# Mutations in a minibinder against a Brachyspira nucleotidyltransferase substrate binding protein

The target is a nucleotidyltransferase substrate binding protein from Brachyspira.

Target sequence: MALNVETLEKSIKALEKSINVYYSYKEDENKDLIDTISLGVIHNFKIAYENSWKLMARWLDENISADTSHKTTKKGLLKLAGEYFLIDDVNMWIEFYNARDNILHIYSGTLFHEVLEYALKFPIYAEYFFKNLNEIGYSIK

Starting minibinder sequence: STLQNEILVRMRPHIPTKDAFKAFLDLLRRLRGDPDATPGEIRAEVRAFLAEHGDPDAVADLDDFFAEVDLSKFNN

The predicted pose of the binder on its target:
Amino acid sequence: MALNVETLEKSIKALEKSINVYYSYKEDENKDLIDTISLGVIHNFKIAYENSWKLMARWLDENISADTSHKTTKKGLLKLAGEYFLIDDVNMWIEFYNARDNILHIYSGTLFHEVLEYALKFPIYAEYFFKNLNEIGYSIK
Amino acid sequence: STLQNEILVRMRPHIPTKDAFKAFLDLLRRLRGDPDATPGEIRAEVRAFLAEHGDPDAVADLDDFFAEVDLSKFNN
Repeated sequence: MALNVETLEKSIKALEKSINVYYSYKEDENKDLIDTISLGVIHNFKIAYENSWKLMARWLDENISADTSHKTTKKGLLKLAGEYFLIDDVNMWIEFYNARDNILHIYSGTLFHEVLEYALKFPIYAEYFFKNLNEIGYSIK
Repeated sequence: STLQNEILVRMRPHIPTKDAFKAFLDLLRRLRGDPDATPGEIRAEVRAFLAEHGDPDAVADLDDFFAEVDLSKFNN
């Protein structure tokens, strides 16, 4: 198995673990503790999303054309990944892209909670992508 | 850049299900891994697959692809 596929799996598991911690403490009165845990979830979301996108780009470059990821926008690559059955819900993946892009601005009003909401949803979509990638025959030759 | 990749791109619209698409990818990867597979043999195997699993326009579009493609660019 390629090292990058294993890295994606590990990053999804790390995100899932941080989400479990978040739900264990979400009713805690200590706001600073919850905010710190939430930042950990957001960080793990960023990593899992970036790994997912890199593997989509690699698959498309290997199976369509070597310059595919170079010649497409971030959203365009997601649309193409949907066309080739790597992901099912392209619109939701575009929302994850927007949330990931907004991480730099999470202290601007309501963006923190908005990004956190997407981070909490992401593991289901990332796991489905990981499953599709394995079923469609991702291999290094 | 390979013949099989160009076939994949051209034929994608004619393959309506994920299961058929997965099987098509497996076929193209096997053909890509076979150093003895000629363009004629690749065409014949892909045509047989599309006749069984593709939409009604698949085989005609494959024939058009092979009429259009410059096969000399894949000999290197």

The structures and binding effects described here, however plausible, are all computed predictions and have not been measured.

1. R12Y against the starting design: in predicted binding, a large advantage to the starting design, which remains the current lead. On the binder's first helix, R12 hydrogen-bonds to the backbone of target E83 and lies against target Y84 and F85. The tyrosine variant cannot be placed reliably on the target, so its contacts are unknown. Presumably a rigid ring cannot reproduce arginine's combination of flexible reach and a hydrogen-donating tip.

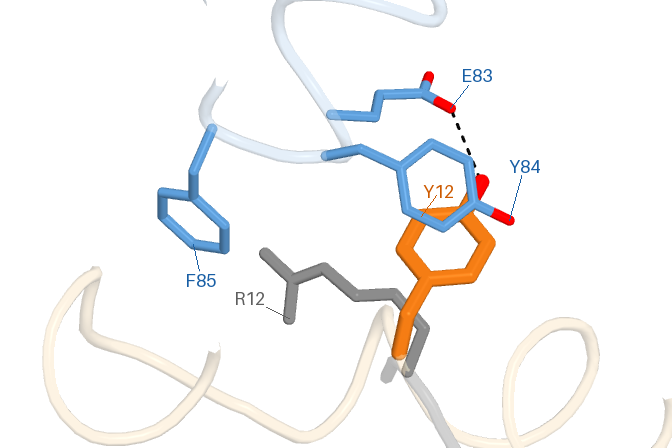
R12Y beside target E83, Y84 and F85, with the old side chain in gray, the new one in orange and target residues in blue. Only one of the repeated predictions is pictured each time, with dashes for its possible hydrogen bonds; the text goes by what most predictions agree on, which may be fewer bonds.

2. Compared with the current lead, the R29K variant is predicted to bind about equally well, and it is not adopted. On the binder's second helix, R29 hydrogen-bonds to the backbone of target I136 and touches G137; lysine bonds to the G137 backbone instead. Elsewhere, binder K18 trades its salt bridge with target E135 for a hydrogen bond to Y128. One long, positive side chain seems to serve much like the other.

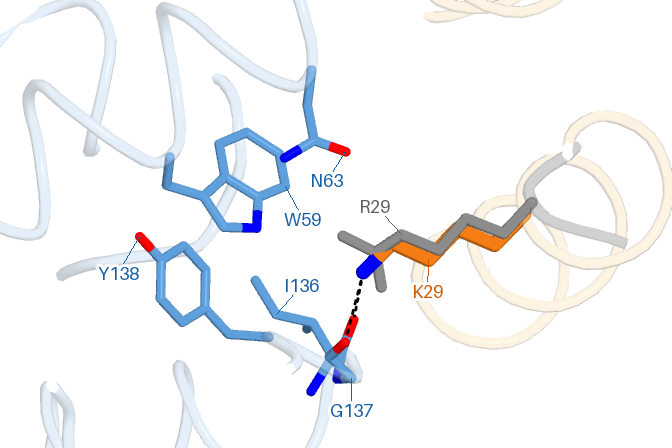
R29K with target W59, N63, I136, G137 and Y138.

3. The next mutation is K18F. It enhances predicted binding, and the variant becomes the current lead. The binder's lysine, on helix 2, touches target F85, hydrogen-bonds to N132 and forms a salt bridge with E135. Phenylalanine gives up those polar bonds but rests against all these residues and target I136 too, while binder N5 gains a hydrogen bond to the backbone of target N63. Covering this partly hydrophobic patch is apparently worth more than pairing charges there.

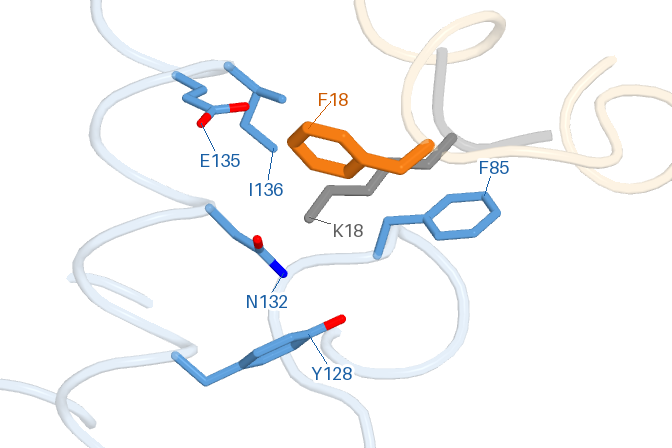
K18F among target F85, Y128, N132, E135 and I136.

4. R29E leads to a large loss of predicted affinity and is dropped. In the current lead, binder R29 hydrogen-bonds to target N63 and the I136 backbone, and leans on I140. Glutamate instead meets target Y138 and forms a salt bridge with K141, while binder N5 loses its hydrogen bond and binder F21 leaves target W59. The new charge pair evidently fails to compensate, perhaps because a carboxylate is costly to hold near backbone carbonyls and nonpolar side chains.

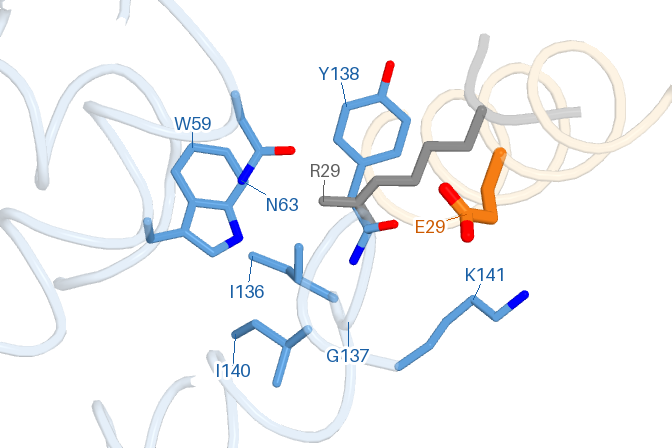
R29E with target N63, I136, Y138, I140 and K141 among the surrounding residues.

5. F18R weakens modelled binding, so the binder keeps F18. Arginine still touches target F85 and N132, and hydrogen-bonds to the latter, but lacks the ring's contacts with target E135 and I136. It forms no salt bridge to E135 either. With both lysine and arginine trailing phenylalanine, the likely preference here is for a broad nonpolar face.

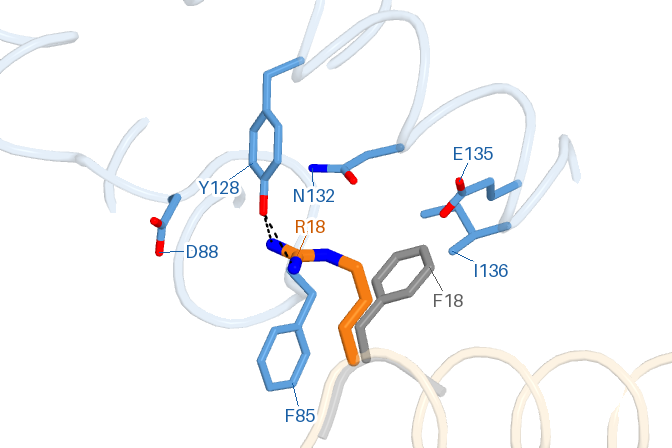
F18R near target F85, D88, Y128, N132, E135 and I136.

6. Q4Y+N5Q against the current lead: the predicted advantage goes to the variant, and both mutations carry forward. On binder helix 1, Q4 has no lasting contact, and Y4 only grazes target I140. Binder N5 bonds to the backbone of target N63, whereas the longer Q5 bonds to that of E62 and lies against N63 and I140. Binder L28 also gains target I140, and binder R32 bonds to the backbone of target K141, although binder L25 leaves target W59. Closer engagement of the target's C-terminal tail may explain the gain, but neither mutation can be credited alone.

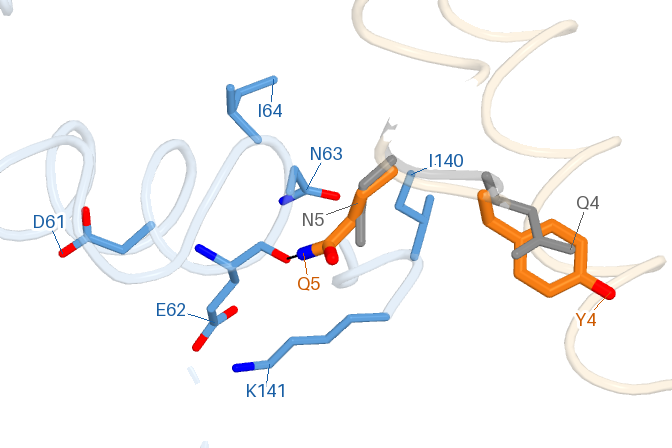
Q4Y+N5Q with target D61, E62, N63, I64, I140 and K141.

7. Relative to the current lead, the L8Q+F18G variant is expected to be a much weaker binder, and it is discarded. Binder L8 normally sits against target N63 and I140, and binder F18 covers the patch around target F85 and I136. No dependable bound arrangement emerges for the variant. Glutamine makes a nonpolar contact polar, while glycine removes the ring and tends to destabilize a helix; either or both could be responsible.

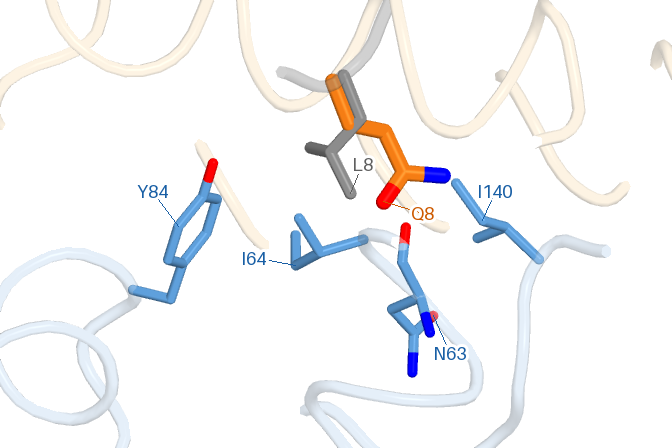
L8Q near target N63, I64, Y84 and I140, with the variant superimposed on the earlier design's pose.

8. This step examines V9I. Computed binding is diminished, and valine stays. Both side chains reach from binder helix 1 to target I64, but with isoleucine the neighboring binder L8 loses contact with target N63. The extra carbon finds no new partner and may nudge the helix out of a close fit.

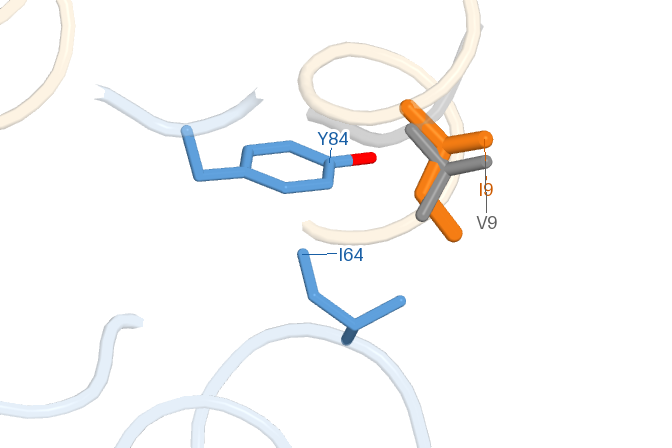
V9I beside target I64 and Y84.

9. Q5L+K22R brings a steep fall in predicted affinity, and neither mutation is kept. In the current lead, binder Q5 bonds to the backbone of target E62, and binder K22, on helix 2, lies along target E135 and I136. The variant's position on the target is too uncertain to assign contacts. Leucine's side chain cannot make glutamine's hydrogen bond, which is one possible cause, but the bulkier arginine may also contribute.

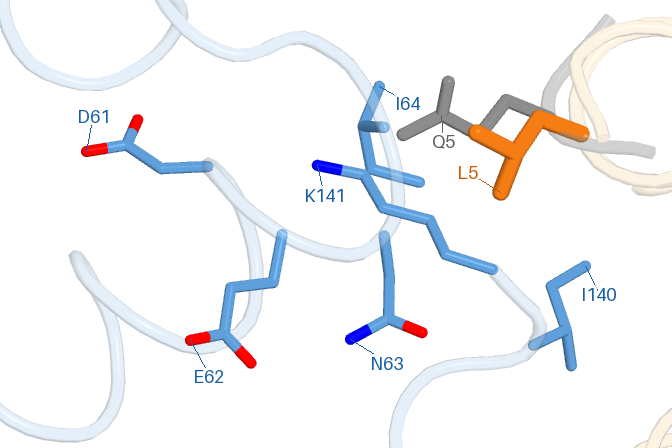
Q5L with target D61, E62, N63, I64, I140 and K141.

10. N76Q has no appreciable effect on predicted binding, and the current lead stands. This is the binder's last residue, in a loop, and neither amide makes a persistent contact with the target. Lengthening a side chain outside the interface would be expected to change little.

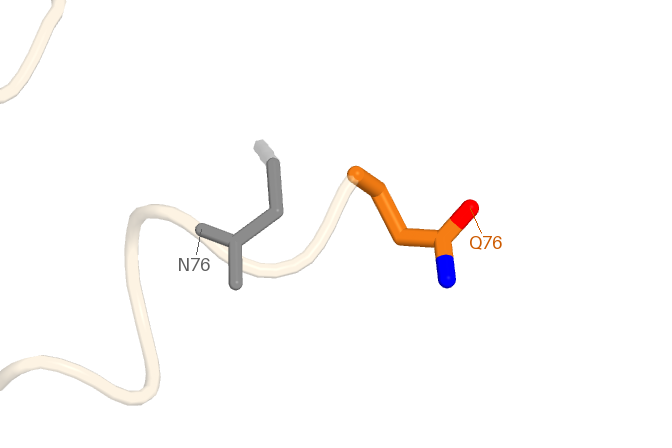
N76Q, with the old binder superimposed on the new pose and no target residue near enough to draw.

11. R29V against the current lead: modelled binding favors the variant, which takes over. Binder R29 bonds to the backbone of target I136 and touches G137 and I140, whereas valine settles against target Y138. Binder L25 now reaches Y138 as well, binder F21 gains target I136, and binder Y4 sits more firmly on target I140. Glutamate also touches Y138 in step 4, so that contact alone is not enough. A compact, uncharged side chain probably lets the surrounding surfaces fit together better.

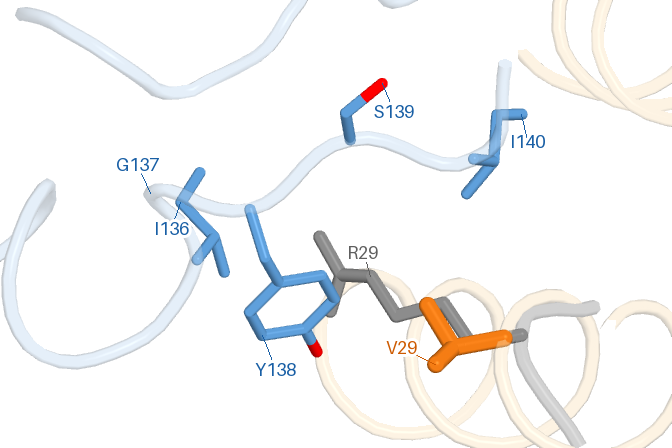
R29V alongside target I136, G137, Y138, S139 and I140.

12. Next to the current lead, the F21L variant is predicted to be far the weaker binder, so F21 is retained. From binder helix 2, this ring contacts a hydrophobic cluster of target W59, Y84, F85 and I136. With leucine, no trustworthy complex is obtained. Hydrophobicity alone seems insufficient, and the size and flat face of phenylalanine may be needed to span these mostly aromatic partners.

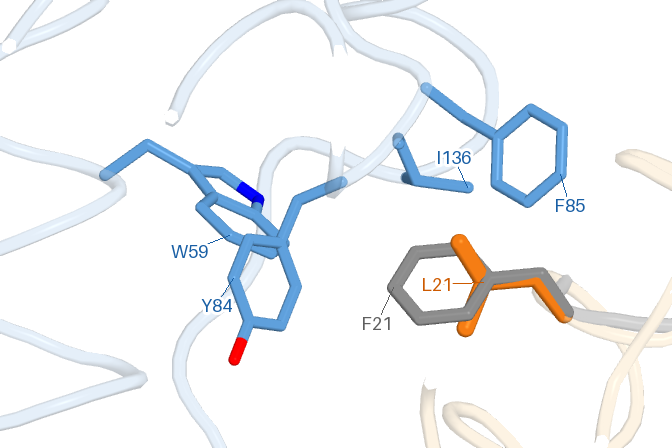
F21L among target W59, Y84, F85 and I136, with the variant superimposed on the earlier design's pose.

13. Here the mutation is T17S. Predicted binding is essentially unaffected, and threonine stays. The residue lies in the binder loop just before helix 2 and only brushes target F85, whether as threonine or serine. The methyl group that distinguishes them appears to do little at the interface.

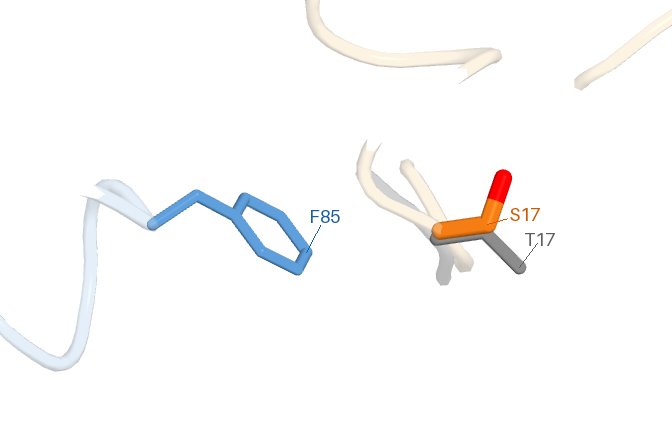
T17S beside target F85.

14. V29R+E45R gives a loss in predicted affinity, and the pair is set aside. Binder V29 touches only target Y138; arginine adds target I140 and hydrogen bonds to the I136 and Y138 backbones. However, binder T2, Y4 and L25 lose their packing against target K141, I140 and Y138, respectively. Binder position 45, on helix 3, has no stable contact with either charge. Step 11 makes V29R the likelier cause, though this pair cannot exclude an effect of the charge reversal.

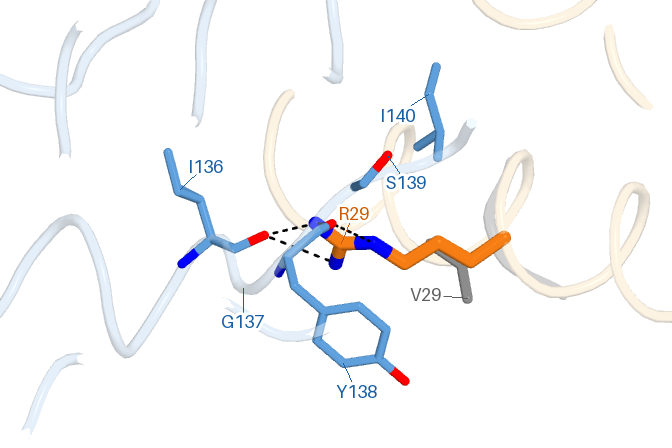
V29R with target I136, G137, Y138, S139 and I140.

15. R12I+F18E greatly weakens computed binding, leaving the current lead in place. The variant has no well-defined placement, so only the old contacts offer clues. Isoleucine cannot supply the hydrogen bond from binder R12 to the backbone of target E83. Glutamate would put a negative charge where binder F18 covers target F85 and I136, close to the target's acidic E135. Both look unfavorable, but their effects cannot be separated.

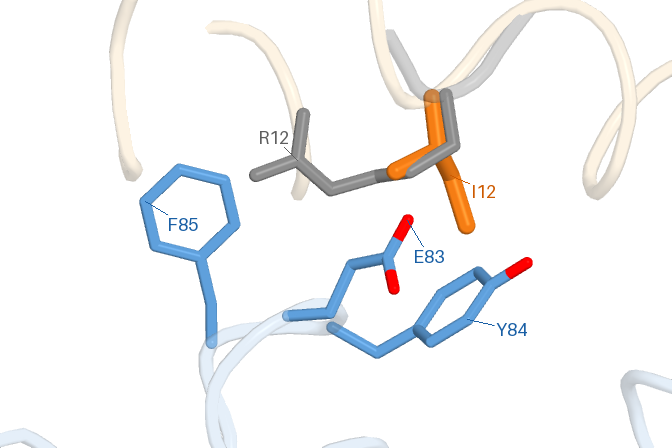
R12I near target E83, Y84 and F85, with the variant superimposed on the earlier design's pose.

16. P16K against the current lead: the advantage in predicted binding lies with the variant, and the mutation is kept. In this binder loop, proline and lysine alike only skim target F85. Elsewhere, binder L8 gains target Y84 and binder V29 gains target I140, while binder Y4 and R12 lose their packing against target I140 and F85, respectively. The local contacts do not explain the result. Removing proline's backbone constraint might allow the helices to settle differently.

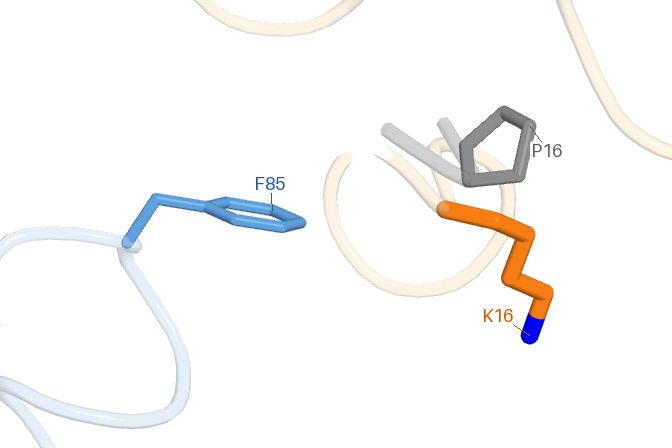
P16K beside target F85.

17. Compared with the current lead, the variant carrying V29R alone is predicted to be the weaker binder, and valine remains. Binder V29 rests on target Y138 and I140. Arginine keeps I140 and bonds to the backbone of target I136, but gives up Y138, which also loses its contact with binder L25 and its hydrogen bond with binder D26. Arginine is therefore unfavorable even without E45R, plausibly because it disturbs the packing around that tyrosine.

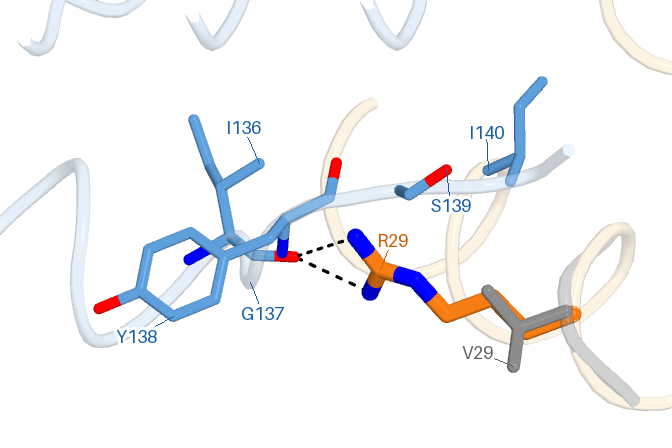
V29R alongside target I136, G137, Y138, S139 and I140.

The best design overall is the one from step 16, carrying Q4Y+N5Q+P16K+K18F+R29V. It is predicted to bind far better than the starting design, and its interface is modelled with confidence.

Final sequence: STLYQEILVRMRPHIKTFDAFKAFLDLLVRLRGDPDATPGEIRAEVRAFLAEHGDPDAVADLDDFFAEVDLSKFNN

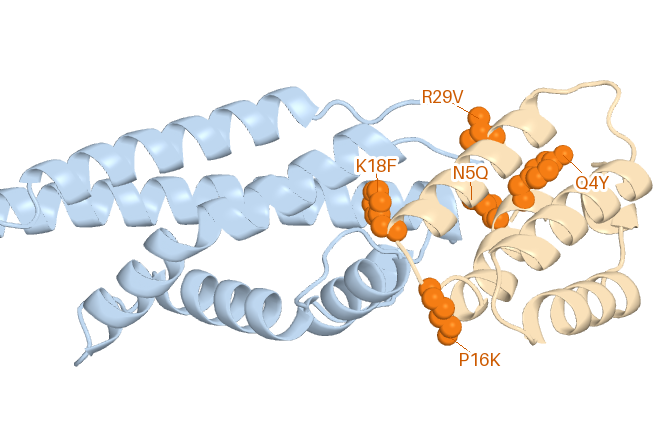
The whole final complex, with the target in pale blue, the binder in pale orange and side chains that differ from the start as orange spheres.

The predictions favor a binder with an aromatic center on helix 2: F21 against target W59, Y84, F85 and I136, and F18 over target F85, N132, E135 and I136. Farther along that helix, they favor a compact nonpolar residue at position 29, where valine joins binder L25 and L28 in holding the target's tail at Y138 and I140. Binder D26 and R32 add hydrogen bonds to the same tail.

On binder helix 1, the favored design has long hydrogen-bond donors that reach the target backbone, R12 to E83 and Q5 to E62, although Q5 is only ever changed alongside another residue. Between them, binder L8 supplies nonpolar packing, and valine suits position 9 better than isoleucine. In the binder's loops, lysine is preferred to proline at 16 for uncertain reasons, while conservative changes at 17 and 76 make little difference.

The predictions argue against leucine at binder position 21, tyrosine at 12, and charged side chains at 18 or 29, especially glutamate at 29. At both 18 and 29, a well-fitting nonpolar side chain is expected to bind better than one that offers an extra hydrogen bond or salt bridge.